# An antibody Fv against an RHS repeat protein

The binder covers a patch of neighbouring strands and their connecting loops on an RHS repeat protein from a Gammaproteobacteria bacterium. The strands present mostly small or polar side chains alongside an isoleucine, while the loops carry acidic groups and accessible backbone. All structures and binding effects described here are computed, and none has been measured.

Target sequence: MPLNNQESSNGRLVQETSATTDQVTYTYNARDLLESVTNGRNQQRQFEYDELGRIKSWTDPDGTVAYTYDTNSNVLTVIDESGTMTHEYDKLNRVTQYTDTQGNTLQYAYDEVGNLVTLTYPDGKQVHYDYTLA

Starting Fv: VH: EVQLQQSGPELVKPGASVKVSCKASGYLSDDSFIYWVKQNHGESLEWIAYIIVVIDKIFYNQKFQGKATVTLDKSSSTAFMHLNSLTSEDSAVYYCARRDNLLMFWGQGTLVTVSA VL: QAVVTQESALTTSPGETVTLTCRSSTGAITTSNAVNWVQEKPDHLFSGLIGVNNKRNPGVPARFSGSLTGDKAVLTITGAQTEDEAIYFCALYYKGQRVFGGGTKLTVL

A model of the two together, with the target as the first chain:
Amino acid sequence: MPLNNQESSNGRLVQETSATTDQVTYTYNARDLLESVTNGRNQQRQFEYDELGRIKSWTDPDGTVAYTYDTNSNVLTVIDESGTMTHEYDKLNRVTQYTDTQGNTLQYAYDEVGNLVTLTYPDGKQVHYDYTLA
Amino acid sequence: EVQLQQSGPELVKPGASVKVSCKASGYLSDDSFIYWVKQNHGESLEWIAYIIVVIDKIFYNQKFQGKATVTLDKSSSTAFMHLNSLTSEDSAVYYCARRDNLLMFWGQGTLVTVSA
Amino acid sequence: QAVVTQESALTTSPGETVTLTCRSSTGAITTSNAVNWVQEKPDHLFSGLIGVNNKRNPGVPARFSGSLTGDKAVLTITGAQTEDEAIYFCALYYKGQRVFGGGTKLTVL
């Protein structure tokens, strides 16, 4: 339950104070996108955006996470110091492959109406899904 | 095959500045990181800074804030490190390293000697 | 501040299996620490050996392998050779920091 909120001249929330006197502050970039969130312990998460307003990266005390996108704004990669996760998509923007930071892949196949019909695990084992029409 | 080529050794006086270059072979992929590392007299290693290439963002070890300035020229695939206000404590071998596809590649090192 | 600890020195013989360890003061080493291994040979010649996720660099012999075992990261040389005499560093990432171990000097007699 917040006891005190403050706003900038543009009406954006810039500070929130809880009943425990924890203070959370917010800043915004020139495009009115959330730029930072800082808690009462001075721990900050900072956000950066690409030209389309999509999250390009965020940074907090634990590190930085970066994103890349395809032309349809699907997330292609998620990148940090521990590794890279990658995704592949079909023409309907459905994920067809996911690769984890260890190089293990999951593969997805769909029917003509968009139902997942096959999940393939890194060892080649498959789960098949059958959908009943009435 | 050489992945990183650094500029040659530097002998400079106290108070001077030095600029070390690090040219990567090939282009820098989106998941590339560039690191700068100092090797001290006791053979210990300290990181100085790193660059996340895809977002063009540079992070510094706080110990080197104000001492080192790192830049990246993507068109030439060349990273630069500028060290200012040099003292004898800055005498060391400086390396660049590249993380590419989760693998680490090291430059040959640049000896910087600060001598009165 | 994270401290990374390695054996200061190890001695082995050609053909023997030797294990180098890497420990963190912050707790168990996991894949999120992005551990990698680098070899230093004479005249400050550094070569990456084992990248993040225990992937070997191109040209690194198969006798080198990396793993996470228990709370530590481990570099194993199966069938050590005389040219493996070098200093081996591990490096890890922790909360915005890249930290190097002190290095292990491996002697192959």

Numbering is sequential along each chain, not by an antibody scheme. Binder residues are marked VH or VL, and unmarked residues belong to the target. At the start, CDR-H2 lies across the strands around Thr64 and Ala66, both chains meet at Glu81, and VL reaches Gln102.

## CDR-H3 and the surroundings of Glu81

The first trial changes VH arginine 99 to lysine, which is predicted to make a far better binder. The arginine hydrogen-bonds to the backbone of Asp80 and Glu81, whereas the lysine keeps the Asp80 bond and rests against Glu81. VH Asp31 also engages Ile79 and Thr84, although VL gives up some packing on Ser82 and Gln102. The slimmer cation may let VH settle more comfortably against this acidic stretch. This variant becomes the current lead.

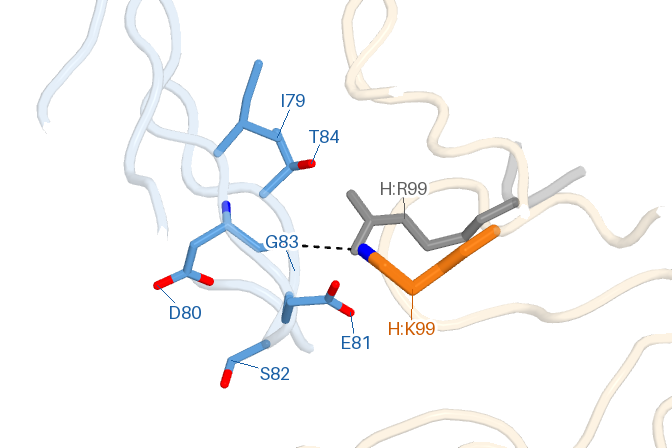
VH arginine 99 to lysine beside Asp80 and Glu81, with the old side chain gray, the new one orange and target residues blue. Each close-up shows one of several predicted models, with close polar atoms joined by dashes; some don't hold up in repeat predictions, and the text doesn't count them.

Should VH asparagine 101 to tryptophan and VL alanine 34 to arginine be adopted together, the target is expected to be held far more weakly. In the lead, VH Asn101 hydrogen-bonds to the backbone of Thr84 and Thr101, and VL Ala34 grazes Glu81 and Ser82. The variant cannot be placed reliably on the target. Crowding is plausible, but neither substitution can be blamed alone, and both are dropped.

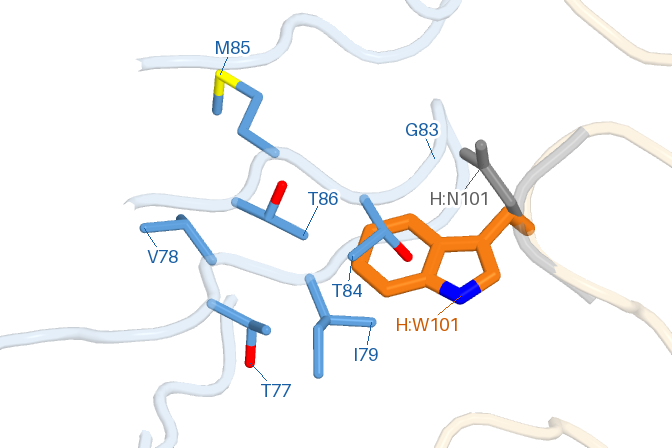
VH asparagine 101 to tryptophan, overlaid on the earlier design's pose near Ile79, Gly83 and Thr84.

With the current lead as baseline, VL tyrosine 93 to histidine keeps predicted affinity about level. Either ring hydrogen-bonds to the Asp62 backbone and lies against Glu81, suggesting that a smaller polar aromatic can do the same job. The tyrosine stays.

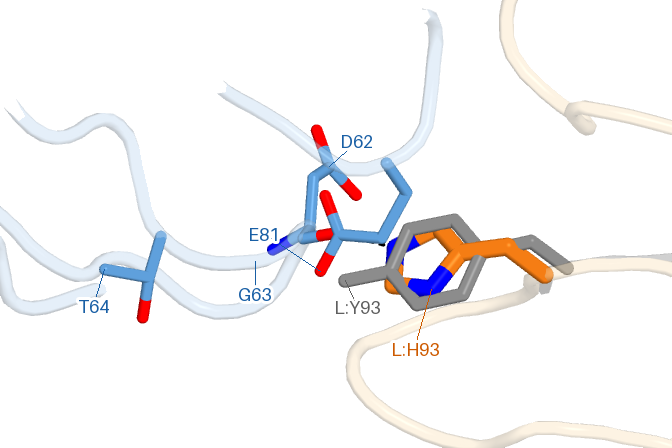
VL tyrosine 93 to histidine beside Asp62 and Glu81.

## CDR-H2 across the strands

A variant combining VH isoleucine 52 to tyrosine with VH isoleucine 55 to leucine is modelled to bind about as well as the lead. Where VH Ile52 simply contacts Thr64, the tyrosine spans Thr64, Ala66 and Ile79 and hydrogen-bonds to their backbone. The leucine preserves packing against Lys56, Ser57 and Ala66. CDR-H3 meanwhile loses bonds to Asp80 and Thr84, which may offset the gains. Neither substitution is kept.

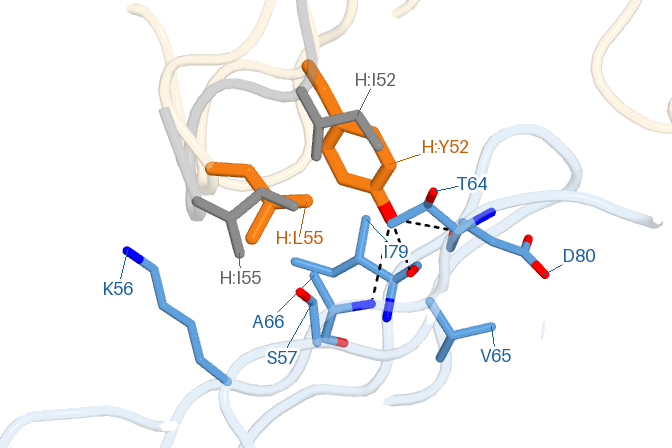
VH isoleucine 52 to tyrosine and VH isoleucine 55 to leucine near Lys56, Ser57, Thr64, Ala66 and Ile79.

With VH phenylalanine 59 to leucine, predicted binding suffers. The ring rests on Thr64, which the leucine hardly reaches, and VH Ile55, VH Lys99 and VH Asn101 also lose contacts. The longer, flatter side chain probably suits this strand surface better, and the lead retains it.

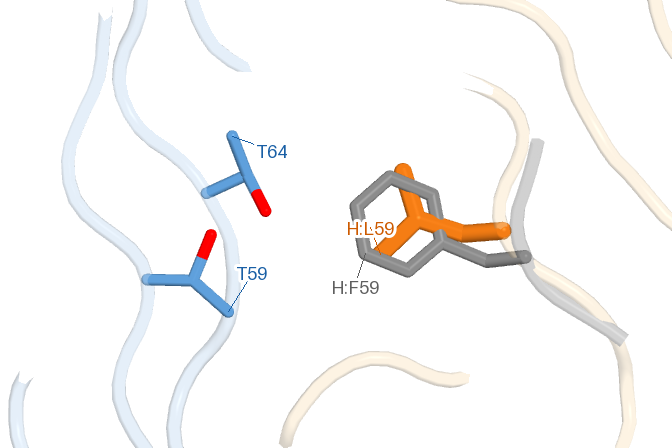
VH phenylalanine 59 to leucine beside Thr59 and Thr64.

## Around the Glu81 and Gln102 loops

Against the current lead, VH asparagine 101 to aspartate is predicted to leave a far poorer binder. The amide's bonds to the backbone of Thr84 and Thr101 vanish, and the aspartate finds no lasting contact. The two residues are nearly the same shape, so chemistry is the likely cause: aspartate's side chain cannot donate a hydrogen bond, and it brings negative charge to an acidic surface. The asparagine stays.

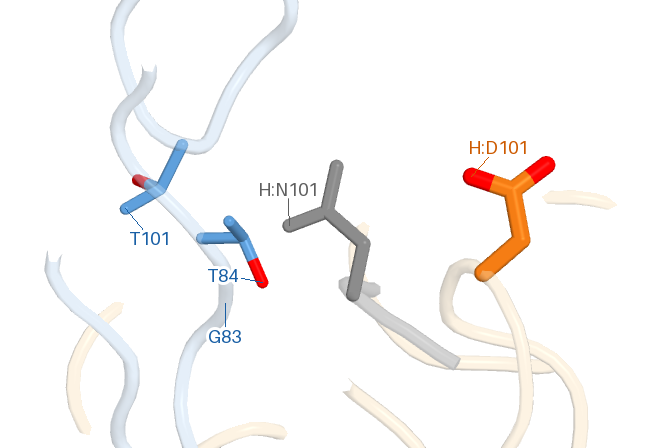
VH asparagine 101 to aspartate near Gly83, Thr84 and Thr101.

If VH tyrosine 50 to asparagine is paired with VL lysine 55 to asparagine, the target is expected to be held about equally tightly. VH position 50 only brushes Glu81 either way. At VL position 55, a glancing contact with Gln102 becomes a hydrogen bond, yet the pair brings no clear benefit and is not carried forward.

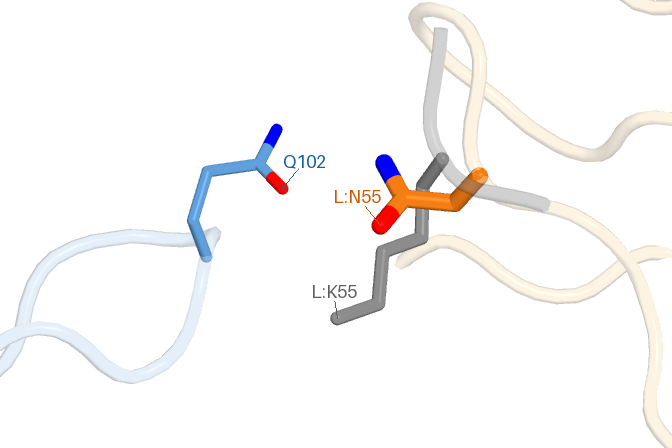
VL lysine 55 to asparagine beside Gln102.

Relative to the lead, VL lysine 55 to leucine sharply lowers computed affinity. The lysine only skims Gln102, and the leucine makes no stable contact, so the local contacts hardly explain so large a loss. Farther away, VH Asp31 loses its Ile79 packing and Thr84 bond. Since asparagine is tolerated in the preceding pair, this position may need polarity more than charge. The lysine remains.

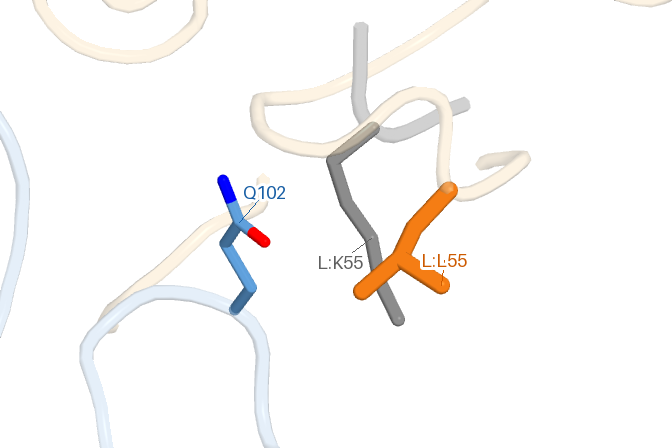
VL lysine 55 to leucine beside Gln102.

The variant carrying VH tyrosine 35 to arginine and VH asparagine 101 to serine is modelled to bind far less well than the lead. The original residues hydrogen-bond to Glu81 and to the Thr84 and Thr101 backbone, respectively, but the variant has no trustworthy binding geometry to compare. The result fits a need for VH Asn101, though the arginine could also contribute. Both substitutions are discarded.

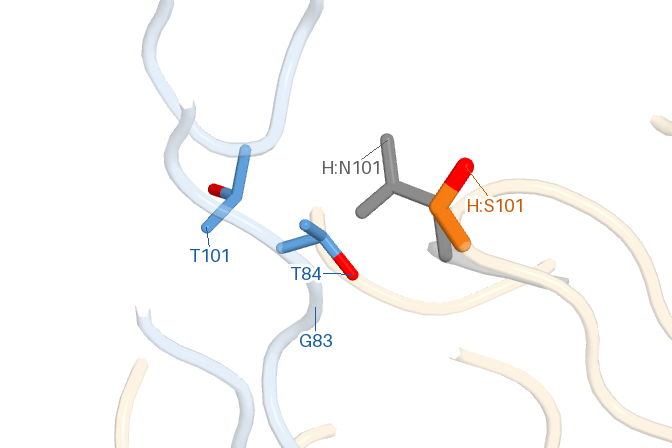
VH asparagine 101 to serine near Gly83, Thr84 and Thr101.

## The Ile79 surface and the Pro61 turn

For VH valine 54 to isoleucine, predicted binding worsens. The valine sits at the fringe of Ala66, Thr68 and Ile79, whereas the isoleucine presses against Thr68 and Ile79. Nothing is lost elsewhere, so the contacts do not explain the decline. The lead keeps valine.

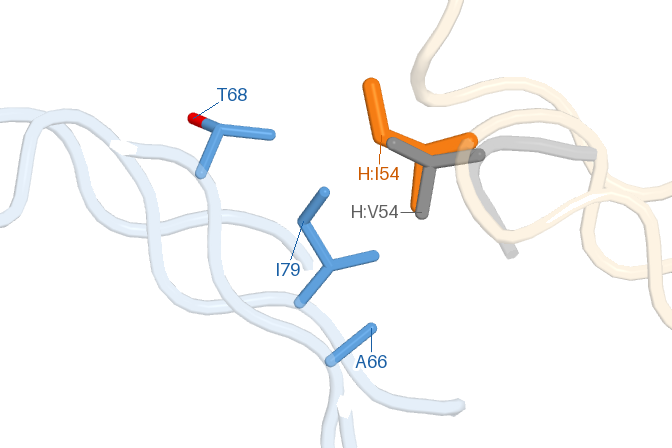
VH valine 54 to isoleucine near Ala66, Thr68 and Ile79.

VL glycine 96 to histidine is predicted to give a better binder than the current lead. Glycine scarcely meets Pro61 and Asp62, but the histidine lies against Pro61 and Gly63 and hydrogen-bonds to the backbone of Asp60 and Gly63. A ring that both packs and bonds seems well matched to this turn, even though VH Tyr35 and VH Phe59 lose some packing. The histidine joins VH Lys99 in the lead.

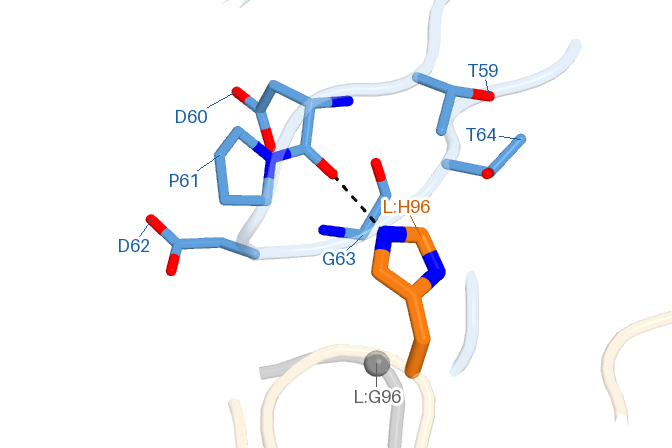
VL glycine 96 to histidine beside Asp60, Pro61, Asp62 and Gly63.

## Where VH and VL meet over Glu81

Should VH tyrosine 35 to aspartate be adopted, the predicted hold on the target is about the same. The tyrosine's hydrogen bond to Glu81 disappears, and the aspartate makes no persistent contact. That bond appears dispensable, perhaps because VL Tyr93 and VL Arg98 still engage Glu81. The lead is unchanged.

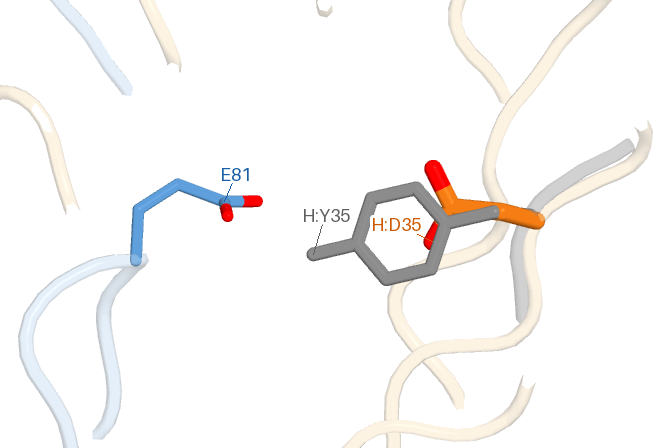
VH tyrosine 35 to aspartate beside Glu81.

From the same baseline, VH leucine 102 to isoleucine with VL alanine 34 to asparagine raises predicted affinity. The isoleucine contacts Thr101 and Gln102 as the leucine does. The asparagine replaces alanine's simple packing against Glu81 with a hydrogen bond and also meets Ser82, while VL Asn53 regains Gln102. The new bond is an attractive explanation, but this trial cannot separate the substitutions. Both enter the lead.

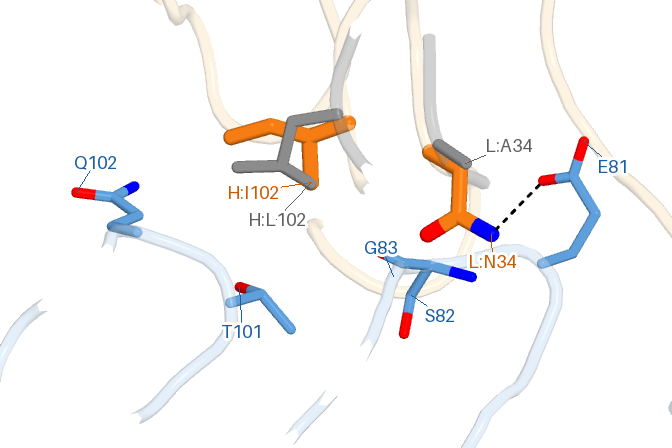
VH leucine 102 to isoleucine and VL alanine 34 to asparagine near Glu81, Ser82, Thr101 and Gln102.

With VH phenylalanine 33 to methionine, computed binding suffers badly. The ring covers Ile79, Asp80 and Glu81, while methionine retains only Asp80. VH Ile102 also comes away from Thr101 and Gln102, and a new salt bridge from VH Lys99 to Glu81 does not compensate. The rigid ring probably provides a platform that a flexible chain cannot, and it stays.

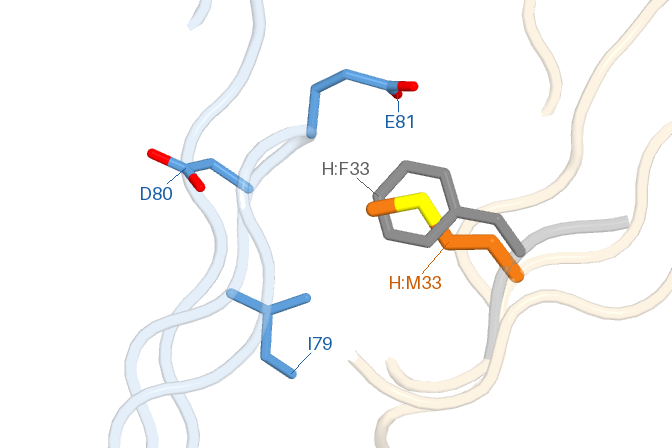
VH phenylalanine 33 to methionine beside Ile79, Asp80 and Glu81.

## The interface as a whole

The best design carries VH Lys99, VH Ile102, VL Asn34 and VL His96. It is predicted to bind far better than the starting Fv, and its interface is modelled with confidence.

Final Fv: VH: EVQLQQSGPELVKPGASVKVSCKASGYLSDDSFIYWVKQNHGESLEWIAYIIVVIDKIFYNQKFQGKATVTLDKSSSTAFMHLNSLTSEDSAVYYCARKDNILMFWGQGTLVTVSA VL: QAVVTQESALTTSPGETVTLTCRSSTGAITTSNNVNWVQEKPDHLFSGLIGVNNKRNPGVPARFSGSLTGDKAVLTITGAQTEDEAIYFCALYYKHQRVFGGGTKLTVL

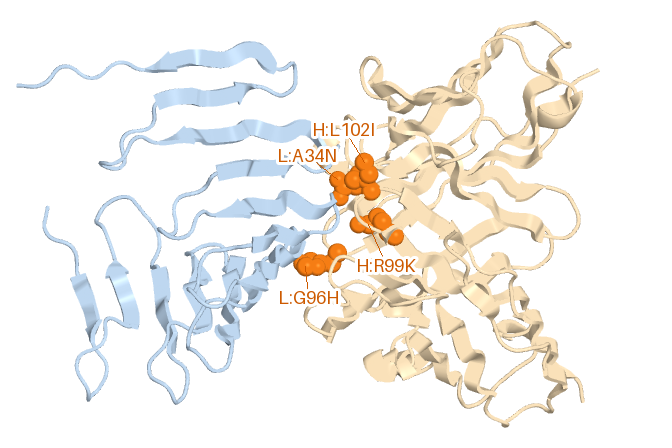
The final complex, with the target pale blue, the binder pale orange and side chains that differ from the start as orange spheres.

The predictions favor a binder that surrounds Glu81 and hydrogen-bonds to the target's accessible backbone. That means lysine over arginine at VH 99, a salt bridge from VL Arg98, a neutral amide at VH 101, histidine at VL 96 and a polar ring at VL 93. Asparagine at VL 34 and isoleucine at VH 102 are favored as a pair. Over the strands, phenylalanines at VH 33 and VH 59 supply flat packing surfaces, with VH Asp31 bonded to Thr84 and VH Lys57 paired with Glu48.

The same predictions argue against trading those phenylalanines for nonaromatic chains, placing an acid at VH 101, putting leucine at VL 55 or enlarging VH Val54 to isoleucine. On this surface, added contact alone does not ensure stronger predicted binding.